Walking a Nanobody Across a Helical Face of Type III Pantothenate Kinase

The target is type III pantothenate kinase from Bacillaceae; the sequence shown may be one domain of it.

Target sequence: MLLAMDIGNTTISTGLYRDQKRVFEWVIQTDYDKTVDEYGVLLGQLFMMNGQLIDEVTDVMVSSVVPPLDDPIRRMFIRYFKVDPVFVGPGVKTGLNILADNPREVGSDRISNAVGALAVYEAPFIIVDFGTATTFCYVNESRQYAGGVIAPGMGIAMEALYDKASKLPKIDLAGTETVIGRNTTEAMRSGYLYGYVGQVEGIVGRINHEIGTSATVIATGEHAELLADYSRVIDHVHPHLTLDGLHVLHSKQQQ

Starting nanobody: QVQLQESGGGLVQAGGSLRVSCAASGRTSSIIVMAWFRQAPGKEREFLAAMTRGGITAYGDSVRGRFTISRDYAKNSVDLQLDGLRPEDTAVYYCAALVLDEDDEGRFFVDYWGQGTQVTVSS

A model of the two together, with the target as the first chain:
Amino acid sequence: MLLAMDIGNTTISTGLYRDQKRVFEWVIQTDYDKTVDEYGVLLGQLFMMNGQLIDEVTDVMVSSVVPPLDDPIRRMFIRYFKVDPVFVGPGVKTGLNILADNPREVGSDRISNAVGALAVYEAPFIIVDFGTATTFCYVNESRQYAGGVIAPGMGIAMEALYDKASKLPKIDLAGTETVIGRNTTEAMRSGYLYGYVGQVEGIVGRINHEIGTSATVIATGEHAELLADYSRVIDHVHPHLTLDGLHVLHSKQQQ
Amino acid sequence: QVQLQESGGGLVQAGGSLRVSCAASGRTSSIIVMAWFRQAPGKEREFLAAMTRGGITAYGDSVRGRFTISRDYAKNSVDLQLDGLRPEDTAVYYCAALVLDEDDEGRFFVDYWGQGTQVTVSS
Repeated sequence: MLLAMDIGNTTISTGLYRDQKRVFEWVIQTDYDKTVDEYGVLLGQLFMMNGQLIDEVTDVMVSSVVPPLDDPIRRMFIRYFKVDPVFVGPGVKTGLNILADNPREVGSDRISNAVGALAVYEAPFIIVDFGTATTFCYVNESRQYAGGVIAPGMGIAMEALYDKASKLPKIDLAGTETVIGRNTTEAMRSGYLYGYVGQVEGIVGRINHEIGTSATVIATGEHAELLADYSRVIDHVHPHLTLDGLHVLHSKQQQ
Repeated sequence: QVQLQESGGGLVQAGGSLRVSCAASGRTSSIIVMAWFRQAPGKEREFLAAMTRGGITAYGDSVRGRFTISRDYAKNSVDLQLDGLRPEDTAVYYCAALVLDEDDEGRFFVDYWGQGTQVTVSS
């Protein structure tokens, strides 16, 4: 069984893969202060409480954009799972041509998303990932990672508004039937929903203009389903794309 | 070194109830989660229920509401009450424990299994 782990700045996502299929997934908060033993016990409990067995894990693939956690998480897997994890980075076969000025600057999560998407969808495409940041990754018709866009994530933006505005309530992203709100809650909900949909549409539109064609748009990350319901440009929602990408990367190492 | 012994299996009529028990011995202070699984002939092992050392419980989807996991502190055992039994519940019922062990290199996990107890539900 493969364990795939996506260490993000806000959350750590884990997927278990058996017989080429994701059989389990869960999400925990990213905790920069948690020790090797605290992560080990947490994962051990999560395994057994979901009926999964530690000793059935034979391989671990990790995407990390949080360097301070790399060593603790590696030591945790070696110690508690007796598996030396493979971290996506130099020396890992990706099959992905990266056209960026410095390919090493492209985060392992974006590499994993591109690899996962190339296994399922026809290039060219744009991957929109609604994480801590909202990222747009363009893969061209030659199946090359050609660059992207990084914007503040929805969670960061909504939290910043709540923290800085003394009179505004804390609200969640949700659907609405009208644009013009008649009270503060309705106005904020509308601004979040249509603002973030508008950001996606505006950025995708500019990418399509620059490349001279319309790329397929694949959305992943938090609220992707909701935003896709209100978007005219999102063609597919692919939950767990980063984890599926790690599974594909693992398969490439077995060749 | 942990040893698990299941008991309480047997034959029961459909709609009936049964209680299976898992007694733990050896270094039981190292157990962090105890769980129940079952396996019918020709089928994959199925998760039924688990309990942490602190008493937090979880259940598999197929048995939620019919089975209840509990701890007997006097016997140092974890029991599974099986209610509303059906012929498809016929299986060998296994106790498992996630144990935190330690060697010169540090801490690590070990899974321990009982030998199983047969539960047979007649139609």

Every statement about binding here is read from modelled structures, and nothing has been tested at the bench.

The A to N at position 58 mutant is predicted to bind the target much better, and it becomes the best design so far. Positions are counted straight along each chain, not by an antibody numbering scheme. Position 58 lies in CDR2, the binder's second variable loop, where the small, greasy A58 rests against the target's M49, a helix residue. N58 instead uses its side chain to hydrogen-bond to the backbone of M49, and the binder's V33, in CDR1, now touches M49 too. A likely reason for the gain is that a polar side chain can satisfy a polar backbone group, which alanine's methyl cannot do.

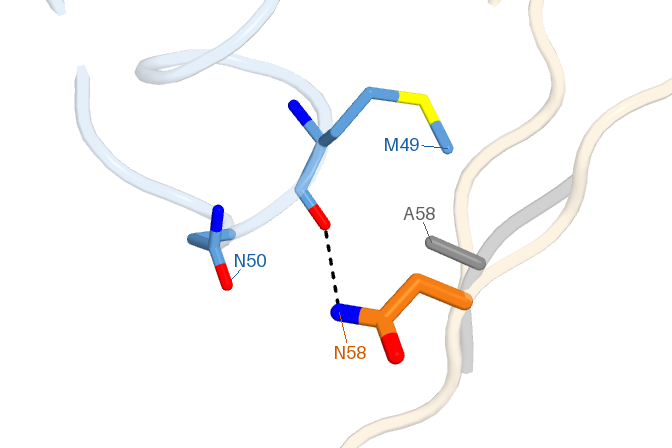
Close-up of A to N at position 58, with the old side chain in gray, the new one in orange and the target's M49 and N50 in blue. These views use one predicted model apiece and draw its polar contacts as dashes; a bond that most other predictions lack is treated as absent in the text.

Relative to the best design so far, L to Y at position 100 makes the predicted interaction with the target weaker, so the substitution is dropped. Position 100 is in CDR3, the long third loop, and L100 sits against the target's Y80. Y100 keeps that contact and adds one with V41, but the binder's R107 loses its own packing on Y80. The larger ring may gain its new contact at its neighbor's expense, though the contacts alone don't settle why the balance is unfavorable.

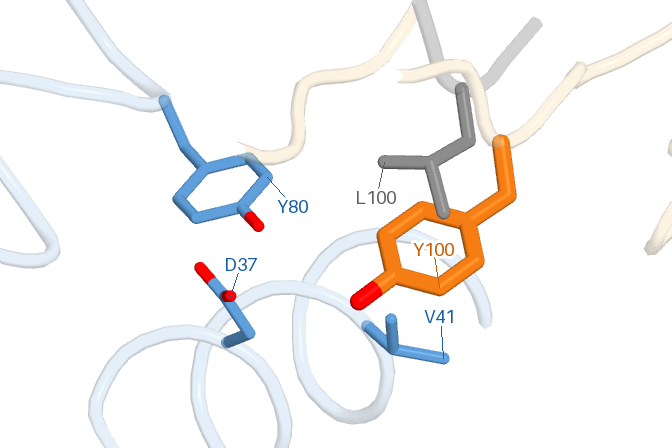
Close-up of L to Y at position 100, with the target's D37, V41 and Y80.

With G to I at position 106 and F to Y at position 109, the binder is predicted to hold the target less firmly, and neither substitution is kept. Both positions are in CDR3. G106 only grazes the target's R79, and I106 does no more. F109 is much more deeply engaged, packing on G40, V41, G44, I54 and Y80. Y109 keeps most of that packing and hydrogen-bonds to the backbone of G40 and V41, yet the prediction still falls. Because the two changes arrive together, this mutant can't say which one is responsible.

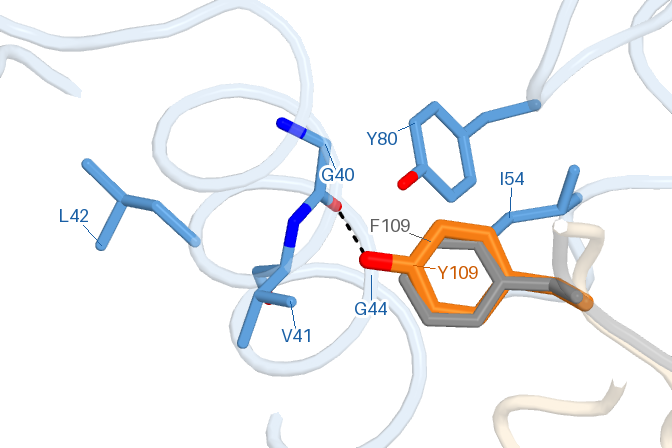
Close-up of F to Y at position 109, with the target's G40, V41, L42, G44, I54 and Y80.

The L to W at position 98 mutant is one to drop, since it is predicted to bind the target worse. L98, in CDR3, packs on the target's G44 and M48. W98 stays on M48 and reaches L53, but lets go of G44. Its neighbors shift as well: I32 and F109 pick up contact with M48, while A35 and F37 lose theirs, and V33 loses Q45. Tryptophan is greasy like leucine but much bulkier, so its size probably disturbs an arrangement that the smaller side chain allows.

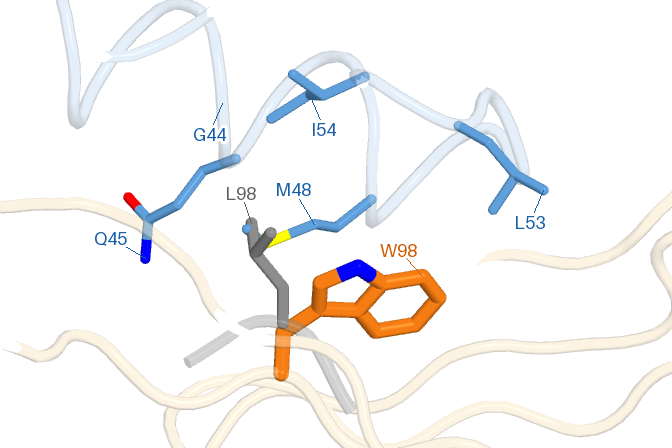
Close-up of L to W at position 98, with the target's G44, Q45, M48, L53 and I54.

Relative to the best design so far, F to Y at position 109 makes the predicted interaction with the target much weaker, and F109 stays. This is one of the two substitutions from the earlier pair, now tested alone. Y109 retains all of F109's packing, on G40, V41, G44, I54 and Y80, and its side chain gains hydrogen bonds to the backbone of G40 and V41. On a simple tally of contacts it should do well. Perhaps the added polar hydroxyl costs more in these mostly greasy surroundings than its hydrogen bonds repay. The mutant shows that this substitution is harmful in the model even without the change at position 106.

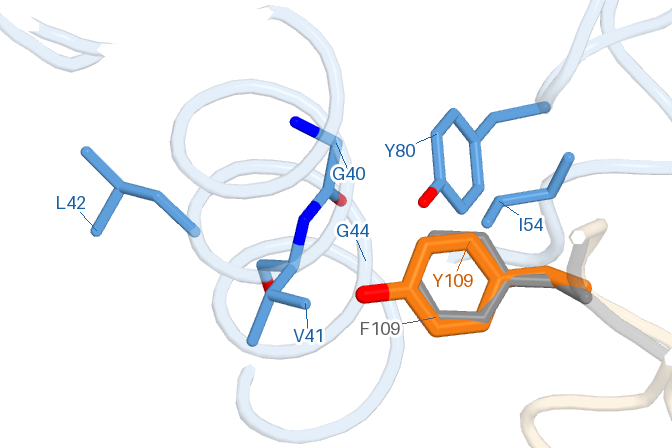
Close-up of F to Y at position 109 as a single substitution, with the target's G40, V41, L42, G44, I54 and Y80.

With L to I at position 98, the binder is predicted to hold the target much less firmly, so L98 remains in place. Leucine and isoleucine are the same size and equally greasy; they differ in where the side chain branches. L98 packs on the target's G44 and M48, but for I98 the model offers no placement reliable enough to read contacts from. The position may be sensitive to side-chain shape as well as greasiness, but without a trustworthy pose that remains a guess.

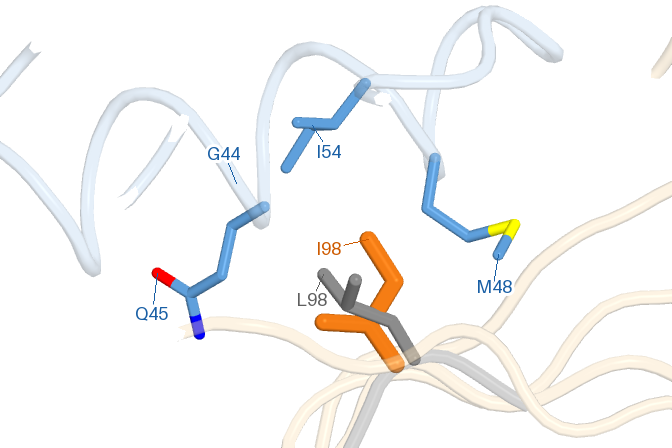
Close-up of L to I at position 98, with the target's G44, Q45, M48 and I54.

The L to G at position 98 mutant is predicted to bind the target worse, and it is not carried forward. Glycine has no side chain beyond a hydrogen, so the packing of L98 on G44 and M48 shrinks to a light touch on M48. Nearby, V33 loses Q45 and F109 loses G40, while D111 moves into contact with M48. The simplest inference is that removing a greasy side chain leaves this part of the target's helix poorly covered.

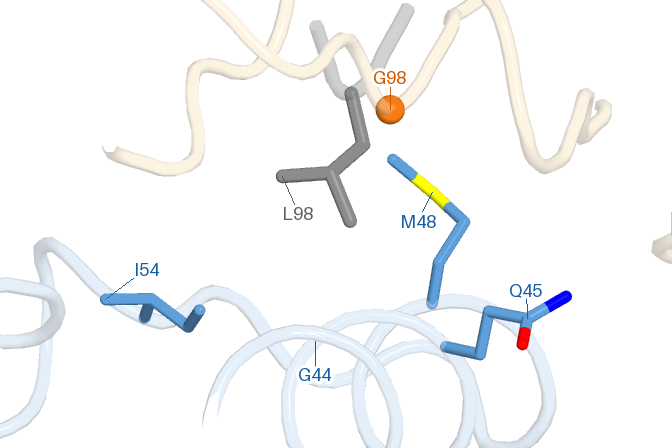
Close-up of L to G at position 98, with the target's G44, Q45, M48 and I54.

Relative to the best design so far, V to F at position 33 together with F to L at position 109 makes the predicted interaction with the target much weaker, and both are discarded. V33, in CDR1, packs on the target's Q45, M48 and M49, while F109 covers G40, V41, G44, I54 and Y80 from CDR3. One substitution enlarges a greasy side chain and the other trims one. The model cannot place either new residue with confidence, so there are no dependable contacts to compare, and the blame can't be divided between them.

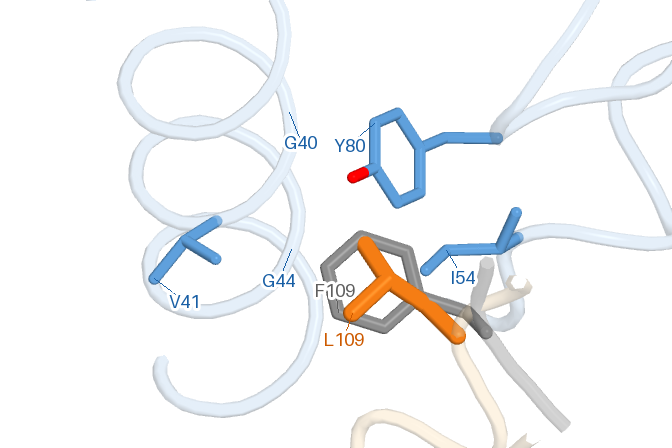
Close-up of F to L at position 109, with the target's G40, V41, G44, I54 and Y80.

With N to G at position 58 and F to L at position 108, the binder is predicted to hold the target much less firmly, and the pair is rejected. The CDR2 residue N58 hydrogen-bonds to the backbone of M49; G58 has no side chain to do so and merely brushes M49. V33 loses its packing on M49 as well. In CDR3, F108 makes only light contact with R79, Y80 and K82, and L108 makes still less, reaching only Y80. Losing the hydrogen bond is a plausible contributor, but the change at position 108 may matter too.

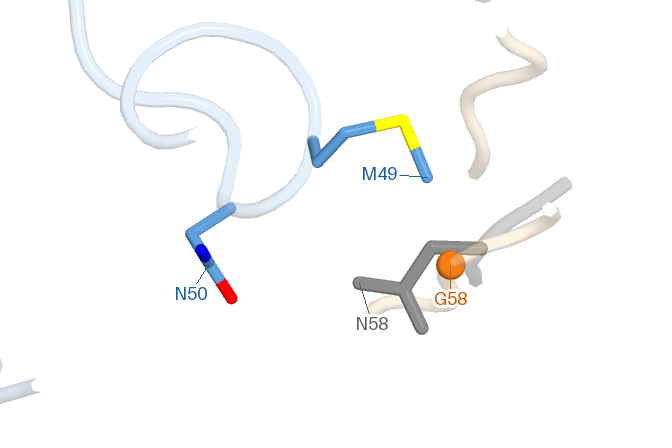
Close-up of N to G at position 58, with the target's M49 and N50.

The T to L at position 57 mutant brings no predicted gain and no loss, so the best design so far stays as it is. T57 is the CDR2 neighbor of N58, but it only skims the target's M49. L57, larger and greasier, skims it in the same way. With so little contact before or after, the flat result is unsurprising: this side chain seems to sit at the margin of the interface.

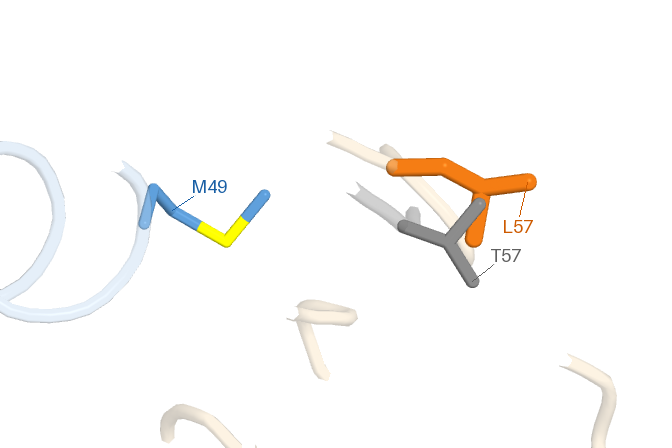
Close-up of T to L at position 57, with the target's M49.

Relative to the best design so far, L to D at position 100 together with R to Y at position 107 makes the predicted interaction with the target much weaker, and neither is kept. L100 and R107 are both in CDR3, and both pack on the target's Y80. The first substitution puts a negative charge where there was a greasy side chain, and the second removes a positive charge. Neither new residue can be placed reliably. A charged D100 would be expected to suit the greasy surface of V41 and Y80 poorly, but the pair doesn't isolate its effect.

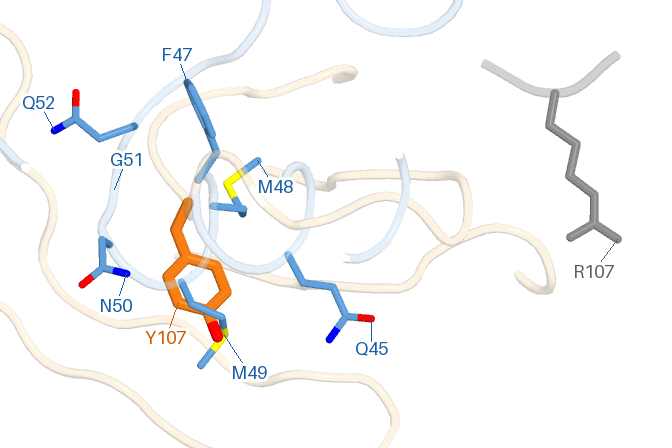
Close-up of R to Y at position 107, with the variant laid onto the earlier design's pose and the target's Q45, F47, M48, M49, N50, G51 and Q52.

With E to T at position 105 and F to L at position 109, the binder is predicted to hold the target more firmly, and this mutant becomes the best design so far. E105, in CDR3, barely reaches the target's R79, and T105 has no steady contact at all. F109 packs broadly, while L109 keeps only I54 and Y80. L100 and R107 also let go of Y80, with L100 now resting on V41. The interface looks sparser, so the contacts don't explain the gain, and the credit can't be assigned to either substitution. The same leucine at position 109 appeared earlier beside V33F in a much weaker mutant, so its company matters.

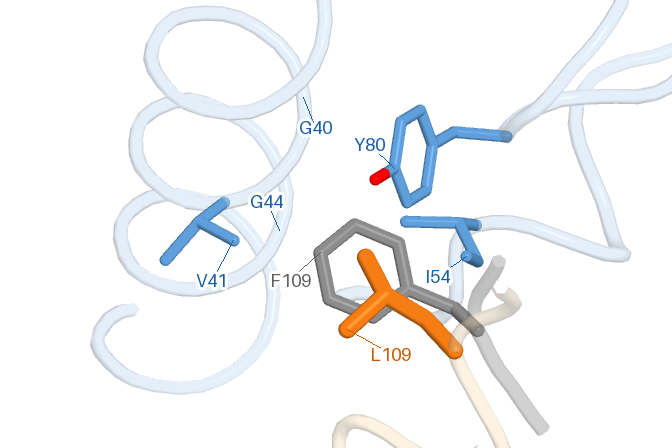
Close-up of F to L at position 109, with the target's G40, V41, G44, I54 and Y80.

The A to T at position 35 and L to F at position 100 mutant is predicted to bind neither better nor worse, so it does not replace the best design so far. A35, in CDR1, packs on the target's M48; T35 hydrogen-bonds to that residue's backbone through its side chain, but F37 loses its packing on M48. In CDR3, L100 rests on V41, and F100 spreads over D37, V41 and Y80. Meanwhile the binder's R107 ends up near the target's R79, setting two positive charges close together. Gains and losses may cancel, though two substitutions at once could also hide opposing effects.

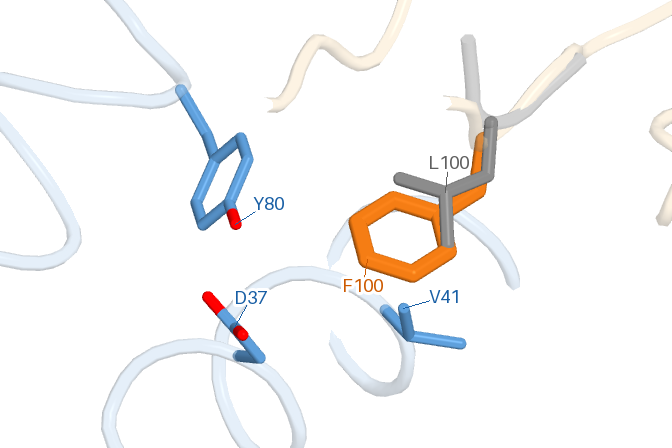
Close-up of L to F at position 100, with the target's D37, V41 and Y80.

Relative to the best design so far, L to I at position 109 makes the predicted interaction with the target weaker, so L109 stays. L109 packs on the target's I54 and Y80. I109 holds on to Y80 but trades I54 for V41. Size and greasiness are essentially unchanged, so neither accounts for the result. The lost contact with I54 may contribute, but the contacts give no firm explanation.

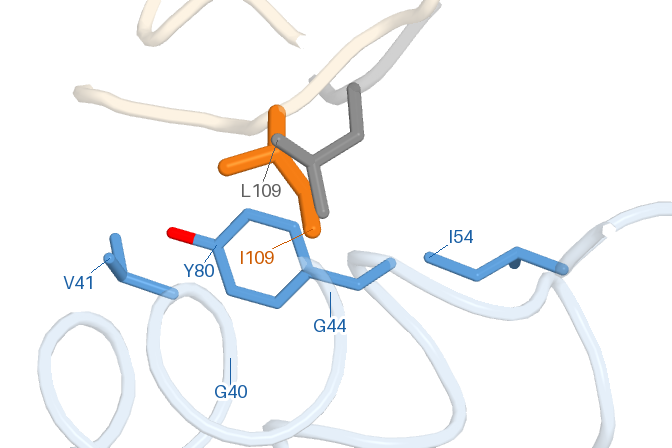
Close-up of L to I at position 109, with the target's G40, V41, G44, I54 and Y80.

With I to S at position 32, the binder is predicted to hold the target less firmly, and the substitution is set aside. I32, in CDR1, touches the target's V41 and Q45 only lightly. S32 is smaller and polar, and its side chain forms a hydrogen bond to Q45. That new bond evidently doesn't rescue the prediction. A reasonable inference is that the greasy bulk of isoleucine is worth more here than its faint contacts suggest.

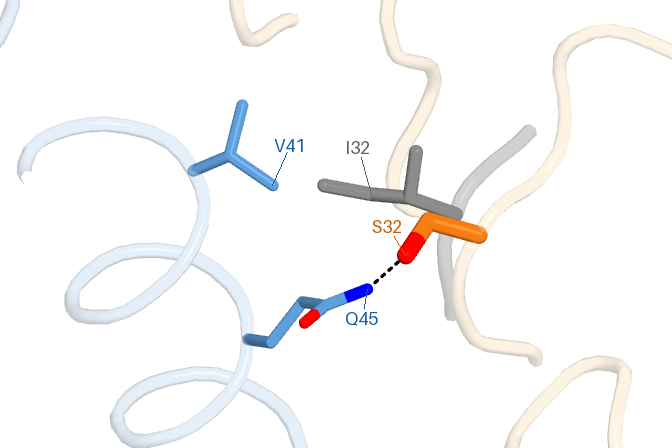
Close-up of I to S at position 32, with the target's V41 and Q45.

The D to Y at position 111 mutant is a keeper, predicted to bind the target better, and it becomes the best design so far. D111, near the end of CDR3, sits close to the target's D55, so two negative charges face each other. Y111 removes that clash of charge. It packs on M48, L53, I54 and D55, and its side chain hydrogen-bonds to the backbone of I54. F37 gives up its contact with M48 in the process. Relief of the repulsion, along with the new packing, probably accounts for the improvement.

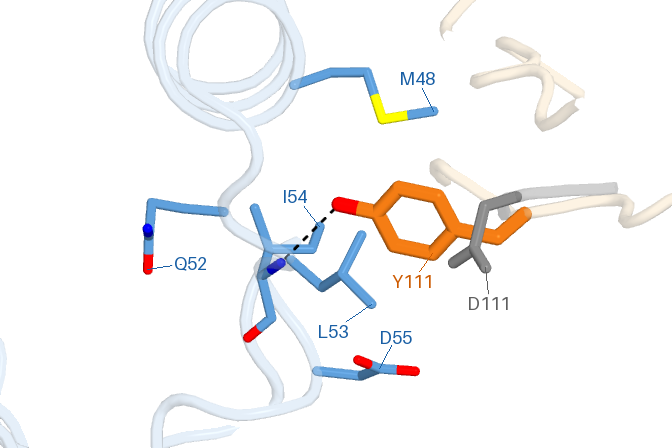
Close-up of D to Y at position 111, with the target's M48, Q52, L53, I54 and D55.

Relative to the best design so far, I to L at position 32 makes the predicted interaction with the target neither stronger nor weaker, so I32 is retained. L32 packs more definitely on the target's Q45 than I32 does, and L98 also gains contact with Q45, but T52 in CDR2 loses it. Isoleucine and leucine are alike in size and greasiness, which fits an even result and fits the weaker showing of the small, polar serine.

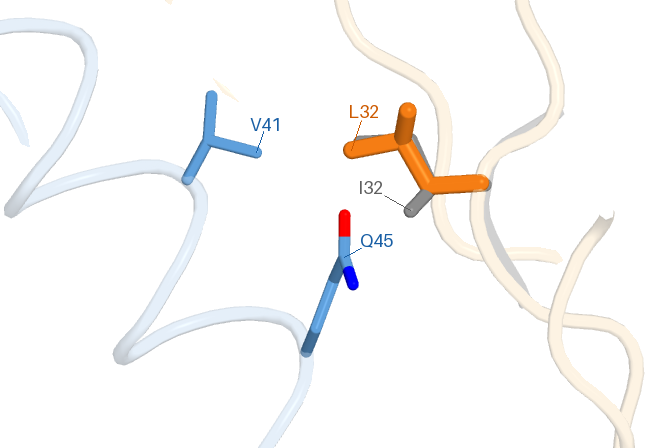
Close-up of I to L at position 32, with the target's V41 and Q45.

The overall best design is therefore the one carrying N58, T105, L109 and Y111, and it is predicted to bind much better than the starting nanobody.

Best design: QVQLQESGGGLVQAGGSLRVSCAASGRTSSIIVMAWFRQAPGKEREFLAAMTRGGITNYGDSVRGRFTISRDYAKNSVDLQLDGLRPEDTAVYYCAALVLDEDDTGRFLVYYWGQGTQVTVSS

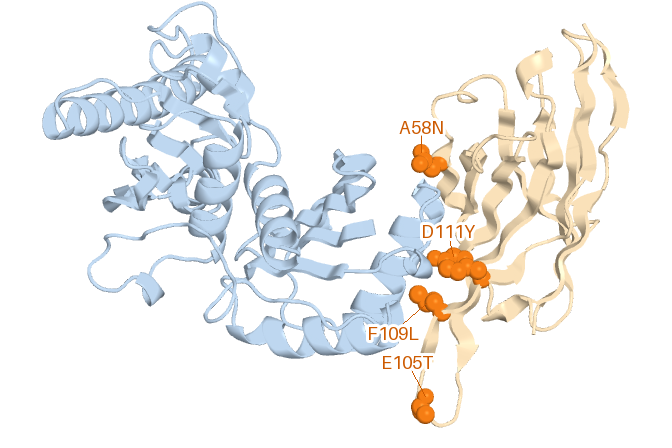
The whole complex of the best design, with the target in pale blue, the binder in pale orange and the side chains that differ from the start shown as orange spheres.

What, then, does this target want from a binder? The predictions favor a largely greasy surface laid over the target's helix from G40 to N50 and the loop after it, with polar groups at a few chosen points. At position 98, leucine is the side chain to keep, because the larger tryptophan, the differently branched isoleucine and the bare glycine all weaken the prediction. Position 32 tolerates isoleucine or leucine but not serine. V33 belongs to the same greasy patch, but its only replacement was tested in a pair, so its own preference remains open.

Position 58 favors asparagine, whose side chain can reach the backbone of M49. Position 111 favors tyrosine over an aspartate that crowds the target's D55, so negative charge is best avoided there. These are the two clearest gains, since each came from a single substitution.

Position 109 calls for more caution. Tyrosine is unfavorable in place of phenylalanine, and isoleucine in place of leucine. Leucine is favored alongside T105, but its separate contribution is unknown. At position 100, leucine is the safe choice: tyrosine weakens the prediction, phenylalanine was neutral in a pair, and aspartate belonged to a pair that failed badly. Position 57 appears to matter little.

The broader lesson is that adding a hydrogen bond or a contact is no guarantee of a better prediction. Y109 and S32 both gain hydrogen bonds and lose ground, while N58 and Y111 gain them and improve. What seems to count is whether the whole side chain suits its surroundings.